# A helical minibinder against the phosphatase SixA

The starting design is a 65-residue minibinder whose second helix lies across surface loops of SixA, a bacterial phosphohistidine phosphatase.

Target sequence: MRELYLLRHAKSSWDDPALADHDRPLSGRGERAAPLMGRYMAEQGLFPDHVLVSPARRTRRTWKLLASELGQGYSEAEFHDDIYNASADRLLTLLRQVPDDVARVLLVGHNPGLEDLASSLADEDSDADAAARMREKYPTAALACFEVQEQWSALDHGTACLTRFVVPRALEMDAE

Starting design: SFEDYKKRIMDDPDALETLLRQAVEDGNRELIREIRDYLRSGEGGEEIAAMYAVLREQYPELLEQ

Co-folded model of the target and the binder:
Amino acid sequence: MRELYLLRHAKSSWDDPALADHDRPLSGRGERAAPLMGRYMAEQGLFPDHVLVSPARRTRRTWKLLASELGQGYSEAEFHDDIYNASADRLLTLLRQVPDDVARVLLVGHNPGLEDLASSLADEDSDADAAARMREKYPTAALACFEVQEQWSALDHGTACLTRFVVPRALEMDAE
Amino acid sequence: SFEDYKKRIMDDPDALETLLRQAVEDGNRELIREIRDYLRSGEGGEEIAAMYAVLREQYPELLEQ
Repeated sequence: MRELYLLRHAKSSWDDPALADHDRPLSGRGERAAPLMGRYMAEQGLFPDHVLVSPARRTRRTWKLLASELGQGYSEAEFHDDIYNASADRLLTLLRQVPDDVARVLLVGHNPGLEDLASSLADEDSDADAAARMREKYPTAALACFEVQEQWSALDHGTACLTRFVVPRALEMDAE
Repeated sequence: SFEDYKKRIMDDPDALETLLRQAVEDGNRELIREIRDYLRSGEGGEEIAAMYAVLREQYPELLEQ
């Protein structure tokens, strides 16, 4: 059984107009949401074996905060330029190159490509409530979890089962 | 269509900026125009306005179509 975790970077800041897009930091809200999502993943046993991260500051920082909660090192991720602001097709091409013996992949990327990919992958057996919520909105720091039945090279439209769609707002409410 | 995206990204500056960059890369003149008109309309929230200000200062070429 293979699993795919698609995480959108946490909320970024537009406060400093002098920064290049690649260098924009997380907002205060984003700094709080990323570790919350990491704690959720740890509590649910969602520990990736293979981590693919866009090299943008906002995606790197999201991973750093997540990794700390998972008990993983920052340098365990592979940073791929191809993920930076990538289309769904580019993301799919990258995922198809993952070695077949990898069991659990985390990808940290950007919308709209990430949400387009997630929506395309979900099969008819996907959790109906999760799929509906995912297609309605894929906010920053949201996590989509898929079961991938076949080889990574066979990943395509409708070939993965969406089992969870988790947003940081829902976890904030549960922590109360 | 942009109207479908607009509903999902109305207050999502990261996604909107990425969509604009992709549209420019693809040469999708209609989508570029629709996004530019939305940004100019003032219909977005504070974060959309902040992103638009950054684009005007740092990346005016994304707005020239």

On helix 2, binder D14 forms salt bridges with target R24 and R58, while binder T18 and Q22 meet target N85. Helix 1 rests against target P112, E115 and D116, and the following loop pairs binder D12 with target R8. Helix 4 covers target K11, W14 and P17.

All structures and binding outcomes here are computed, and none has been measured. Each mutant is compared with its parent, the best design up to that point. Swaps always refer to the binder.

## R21K, E47G and Q58A

With R21K, E47G and Q58A, predicted binding is weaker, and the parent stays. The mutant cannot be placed reliably on the target. In the parent, R21 on helix 2 only grazes target D21 and N85. On helix 4, E47 pairs with target K11, and Q58 hydrogen-bonds to the backbone of target P17. Glycine and alanine cannot supply those bonds, so the helix 4 swaps are plausible causes, though neither is tested alone.

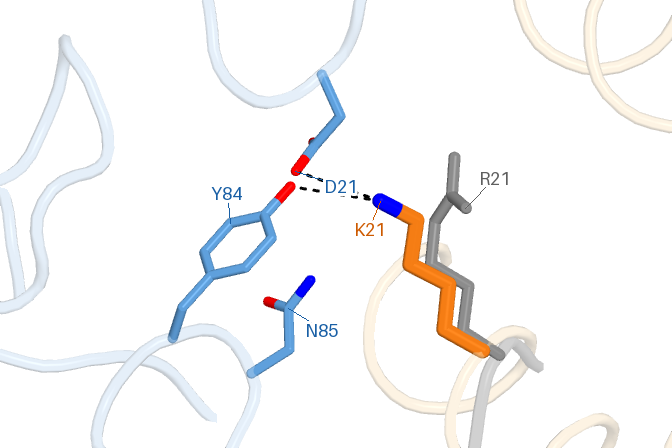
R21K near target D21, Y84 and N85, with the old side chain in gray, the new one in orange and target residues in blue. Dashes in these pictures mark polar contacts in a single prediction; the description keeps to bonds found in a majority of the models.

## Q22I and M51L

Q22I and M51L bring a predicted gain and are carried forward. On helix 2, position 22 trades a hydrogen bond to the backbone of target N85 for packing against that residue, and binder R21 now packs there too. On helix 4, leucine keeps methionine's contact with target W14. Both new side chains are nonpolar and less flexible, which may make them cheaper to fix in place. The gain comes even though binder D14 loses its salt bridge to target R24, and binder E17 and V54 leave target W14.

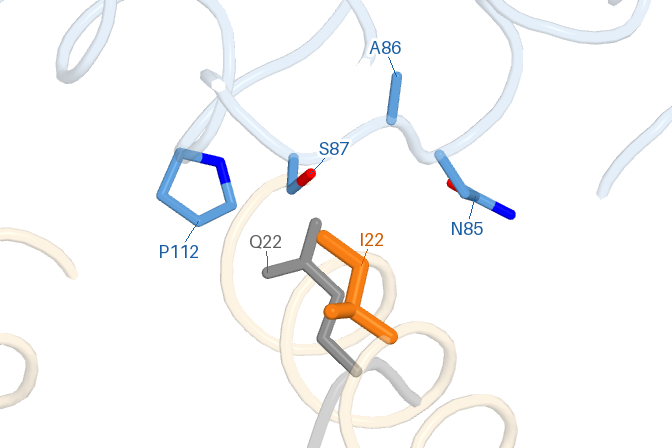
Q22I beside target N85, A86, S87 and P112.

## E25R and A50K

Predicted affinity is higher with E25R and A50K, and this mutant becomes the parent. E25 on helix 2 had a salt bridge with target R90. Arginine puts a like charge there instead, but hydrogen-bonds to the backbone of target N85, as binder T18 loses its hold on that residue. On helix 4, A50 had no lasting contact, whereas lysine is long enough to lie against target W14. Either new contact could outweigh the lost ion pair, which is probably worth little if exposed to water.

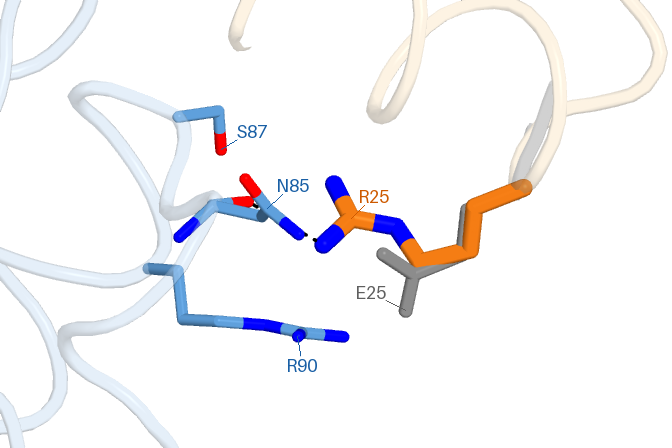
E25R with target N85, S87 and R90.

## E47L and L51R

The helix 4 pair E47L and L51R gives a large predicted loss and is dropped. No dependable binding pose emerges. Leucine at 47 cannot replace the salt bridge to target K11. Arginine at 51 puts a charge where leucine packed on target W14, in a region that already holds the positive target residues K11 and R24. Either could unsettle this side of the interface.

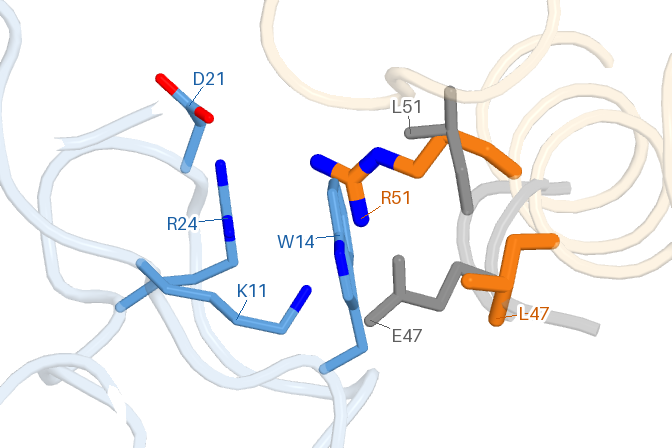
L51R and E47L among target K11, W14, D21 and R24.

## I22S and R25Q

I22S with R25Q is strongly disfavored by the calculation, so the parent is kept. Both helix 2 positions lose their steady contacts: the packing of I22 on target N85, and the bond from R25 to its backbone. The shorter side chains probably fail to reach. Binder T18 regains target N85 and binder Q58 packs on target A18, but this does not compensate.

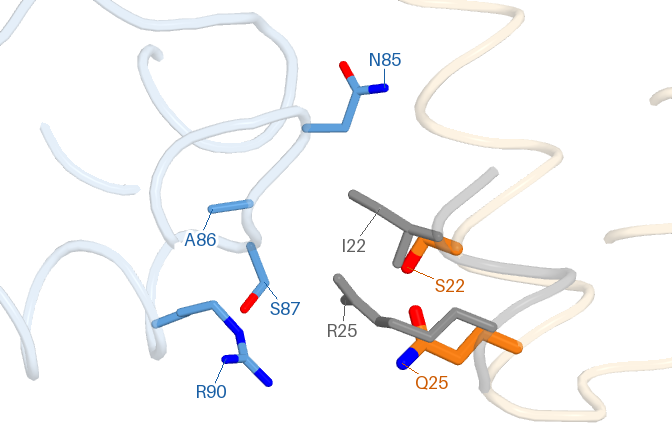
R25Q and I22S facing target N85, A86, S87 and R90.

## I9H, E17N and R21Q

Predicted binding is about the same with I9H, E17N and R21Q, and the swaps are not kept. On helix 1, histidine hydrogen-bonds to target E115, where isoleucine had no stable partner. On helix 2, N17 replaces a like-charge approach to target D21 with a hydrogen bond and packs on target W14, but gives up the salt bridge to target R24. Q21 hydrogen-bonds to target D21 and N85, where arginine packed on N85. Meanwhile binder Y5 and R8 lose their bonds to target D116, so gains and losses may cancel.

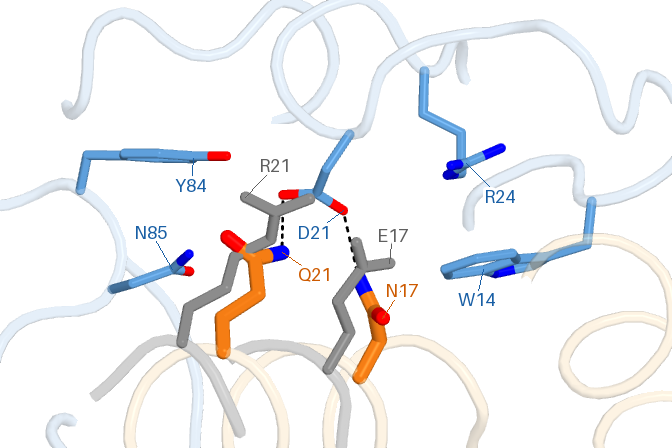
E17N and R21Q with target W14, D21, R24, Y84 and N85.

## Y5F, P13A and R40E

Y5F, P13A and R40E leave predicted affinity lower, and the parent stands. F5 on helix 1 still packs on target P112 but lacks the hydroxyl that bonded to target D116, and binder R8 stops packing on target E115. A13, at the start of helix 2, keeps proline's contact with target W14. Position 40 on helix 3 has no steady contact in either form. The looser helix 1 contacts or the charge reversal might matter, but the cause is unresolved.

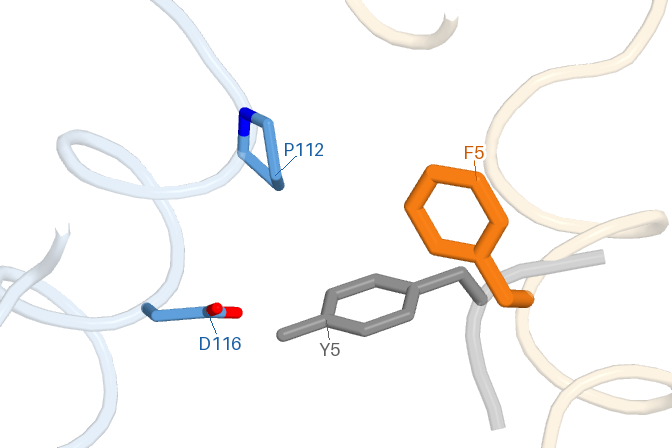
Y5F next to target P112 and D116.

## M10F, P13A and E17N

The calculation favors M10F, P13A and E17N, which make the new parent. A13 again keeps the packing on target W14. N17 packs there as well and hydrogen-bonds to target D21, removing an acid from beside an acid. E17's salt bridge to target R24 goes, but binder D14 recovers its own, and binder Q58 bonds to the backbone of target P17 again. Loop position 10 has no steady target contact before or after, so any effect is probably indirect. P13A and E17N have each appeared in a mutant with no predicted gain, so the credit belongs to the combination.

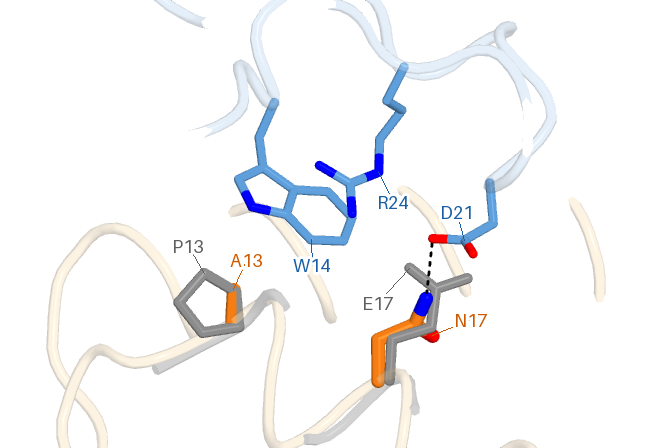
E17N and P13A around target W14, D21 and R24.

## R8Y and D12S

Predicted binding is far weaker with R8Y and D12S, and both are discarded. The mutant finds no reliable pose. In the parent, binder R8 on helix 1 pairs with target E115 and D116, while binder D12 in the loop pairs with target R8. Neutral side chains erase this complementary charge pattern, which likely helps position the binder.

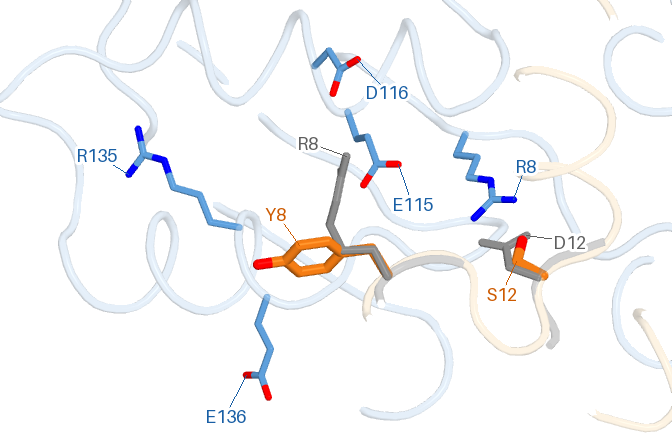
R8Y and D12S, laid onto the parent's pose, with target R8, E115, D116, R135 and E136.

## D14N and R21I

A large predicted loss follows D14N and R21I, both on helix 2, and the parent is unchanged. N14 still packs on target H9 and hydrogen-bonds to target S12, but loses the salt bridges to target R24 and R58. Since asparagine is nearly the same shape as aspartate, the missing charge is a likely cause. I21 may contribute too: it packs on target D21 but loses arginine's salt bridge there and its contact with target N85.

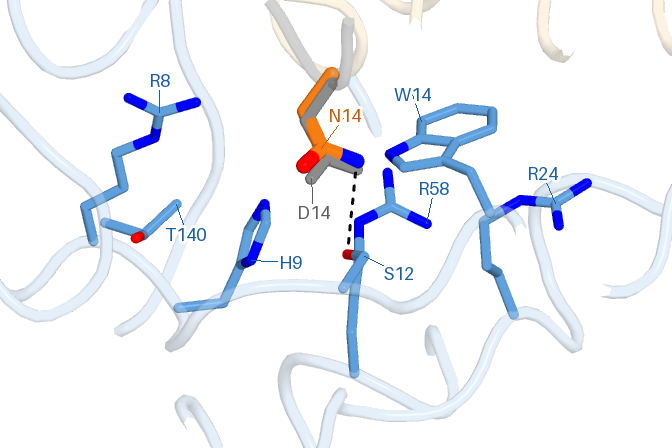
D14N among target R8, H9, S12, W14, R24 and R58.

## Y5F, I9H and D11N

Y5F, I9H and D11N yield stronger predicted binding and are carried forward. On helix 1, H9 packs on target E115 and hydrogen-bonds to it, contacts that isoleucine lacked. F5 keeps the packing on target P112. In this parent Y5 no longer bonds to target D116, so its hydroxyl may be dispensable. N11 in the loop only brushes target K11, where aspartate had no steady contact. Histidine is the most visible addition, but it also appeared in a mutant with unchanged predicted binding and cannot take sole credit.

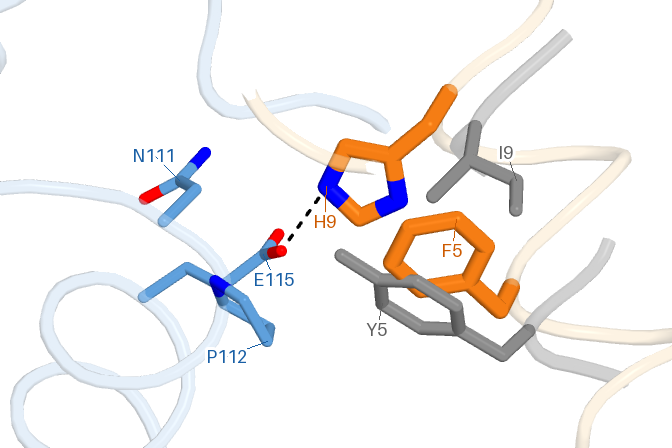
Y5F and I9H against target N111, P112 and E115.

## A15Q and E47F

Predicted affinity is much lower with A15Q and E47F, and neither is kept. A15 on helix 2 only skims the target, whereas glutamine hydrogen-bonds to target N111 and E115 and packs on target P112. However, binder F5 loses target P112, and binder R8 and H9 lose their bonds to target E115, suggesting that the larger side chain displaces helix 1. On helix 4, F47 packs on target K11 but gives up the salt bridge and the contact with target W14.

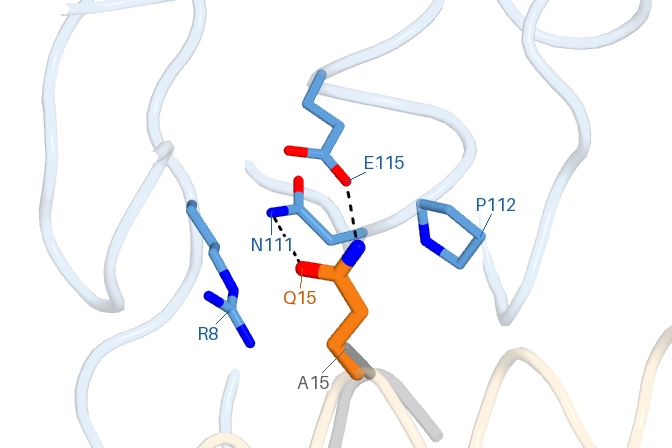
A15Q beside target R8, N111, P112 and E115.

## D12M and A13D

The calculation heavily disfavors D12M with A13D, leaving the parent in place. The complex has no trustworthy pose. Methionine in the loop removes the salt bridge to target R8, and aspartate puts a charge where A13 packed on target W14. Moving the acid along by one residue apparently does not replace it, although the damage could come from either position.

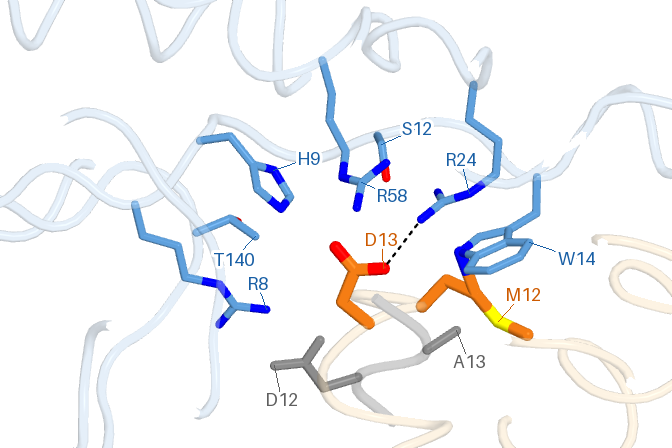
A13D and D12M near target R8, H9, S12, W14, R24 and R58.

## D12E, R25P and Q58L

D12E, R25P and Q58L produce a steep predicted loss and are set aside. The binder is not placed with any confidence. Glutamate keeps the charge that paired with target R8 but lengthens the side chain. Proline removes R25's bond to the backbone of target N85 and may distort helix 2. Leucine on helix 4 cannot make Q58's hydrogen bonds to the backbone of target P17 and L19. With so much disturbed, the tolerance for glutamate at 12 remains unknown.

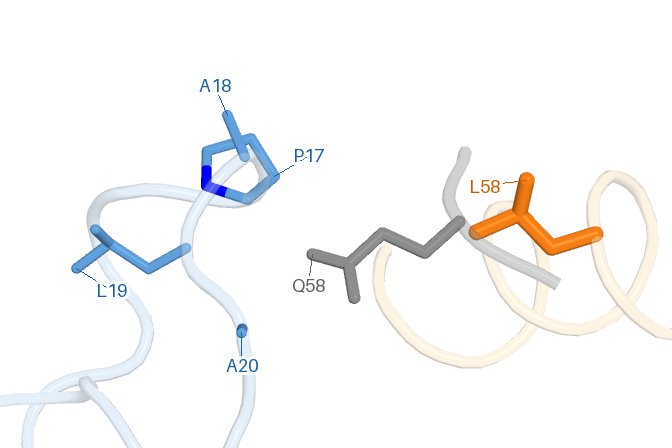
Q58L, laid onto the parent's pose, with target P17, A18, L19 and A20.

## D14T, V54F and Q58V

With D14T, V54F and Q58V, predicted binding is much weaker, so the parent remains. Again there is no convincing pose. Threonine on helix 2 lacks the charge that engaged target R24 and R58. On helix 4, phenylalanine may be too bulky where valine packed on target P17, and V58 cannot hydrogen-bond to the backbone of that target loop. Their separate effects are unknown.

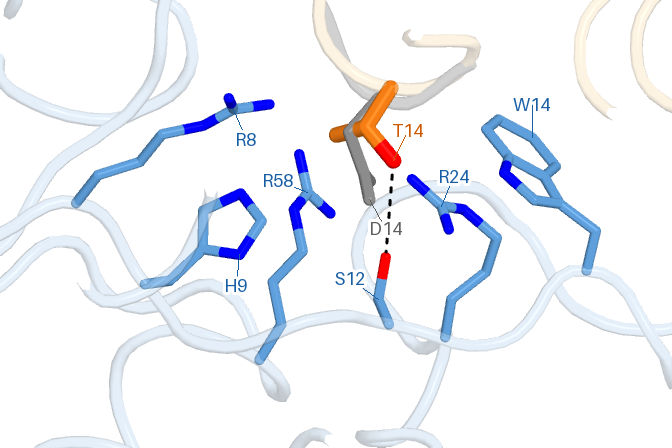
D14T with target R8, H9, S12, W14, R24 and R58.

## The final design

The best design carries Y5F, I9H, M10F, D11N, P13A, E17N, Q22I, E25R, A50K and M51L. Its predicted binding is far stronger than that of the starting design, and its interface is modelled with confidence.

Final sequence: SFEDFKKRHFNDADALNTLLRIAVRDGNRELIREIRDYLRSGEGGEEIAKLYAVLREQYPELLEQ

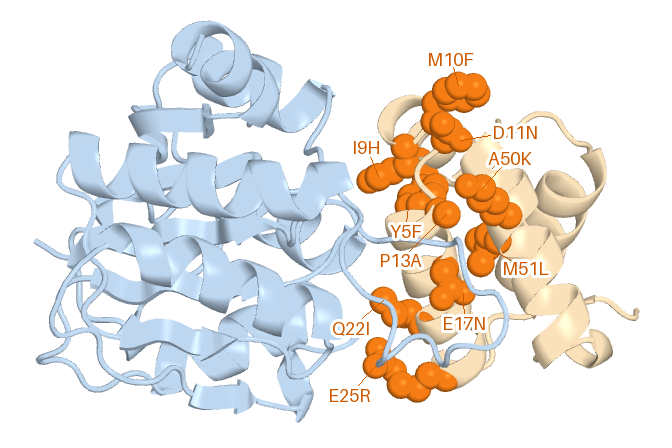
The whole final complex, with the target in pale blue, the binder in pale orange and side chains that differ from the start as orange spheres.

## What SixA wants from a binder

The predictions favor matched charges: binder D14 against target R24 and R58, binder D12 against target R8, binder R8 against target E115, and binder E47 against target K11. Every mutant that changes one of these shows a predicted loss, though always alongside other swaps.

Around target W14, the favored design packs binder A13, N17, L51 and the long chain of K50, with the neutral N17 also bonding to target D21. At target N85 it uses binder T18, R21 and a nonpolar I22 for packing, and R25 to reach the backbone. An aromatic ring at binder position 5 covers target P112, H9 supplies a hydrogen bond to target E115, and Q58 holds the backbone of target P17 and L19.

The calculations argue against neutralizing the paired charges, putting a charge at binder positions 13 or 51, enlarging A15, shortening I22 and R25 together, or replacing Q58 with a side chain that cannot hydrogen-bond.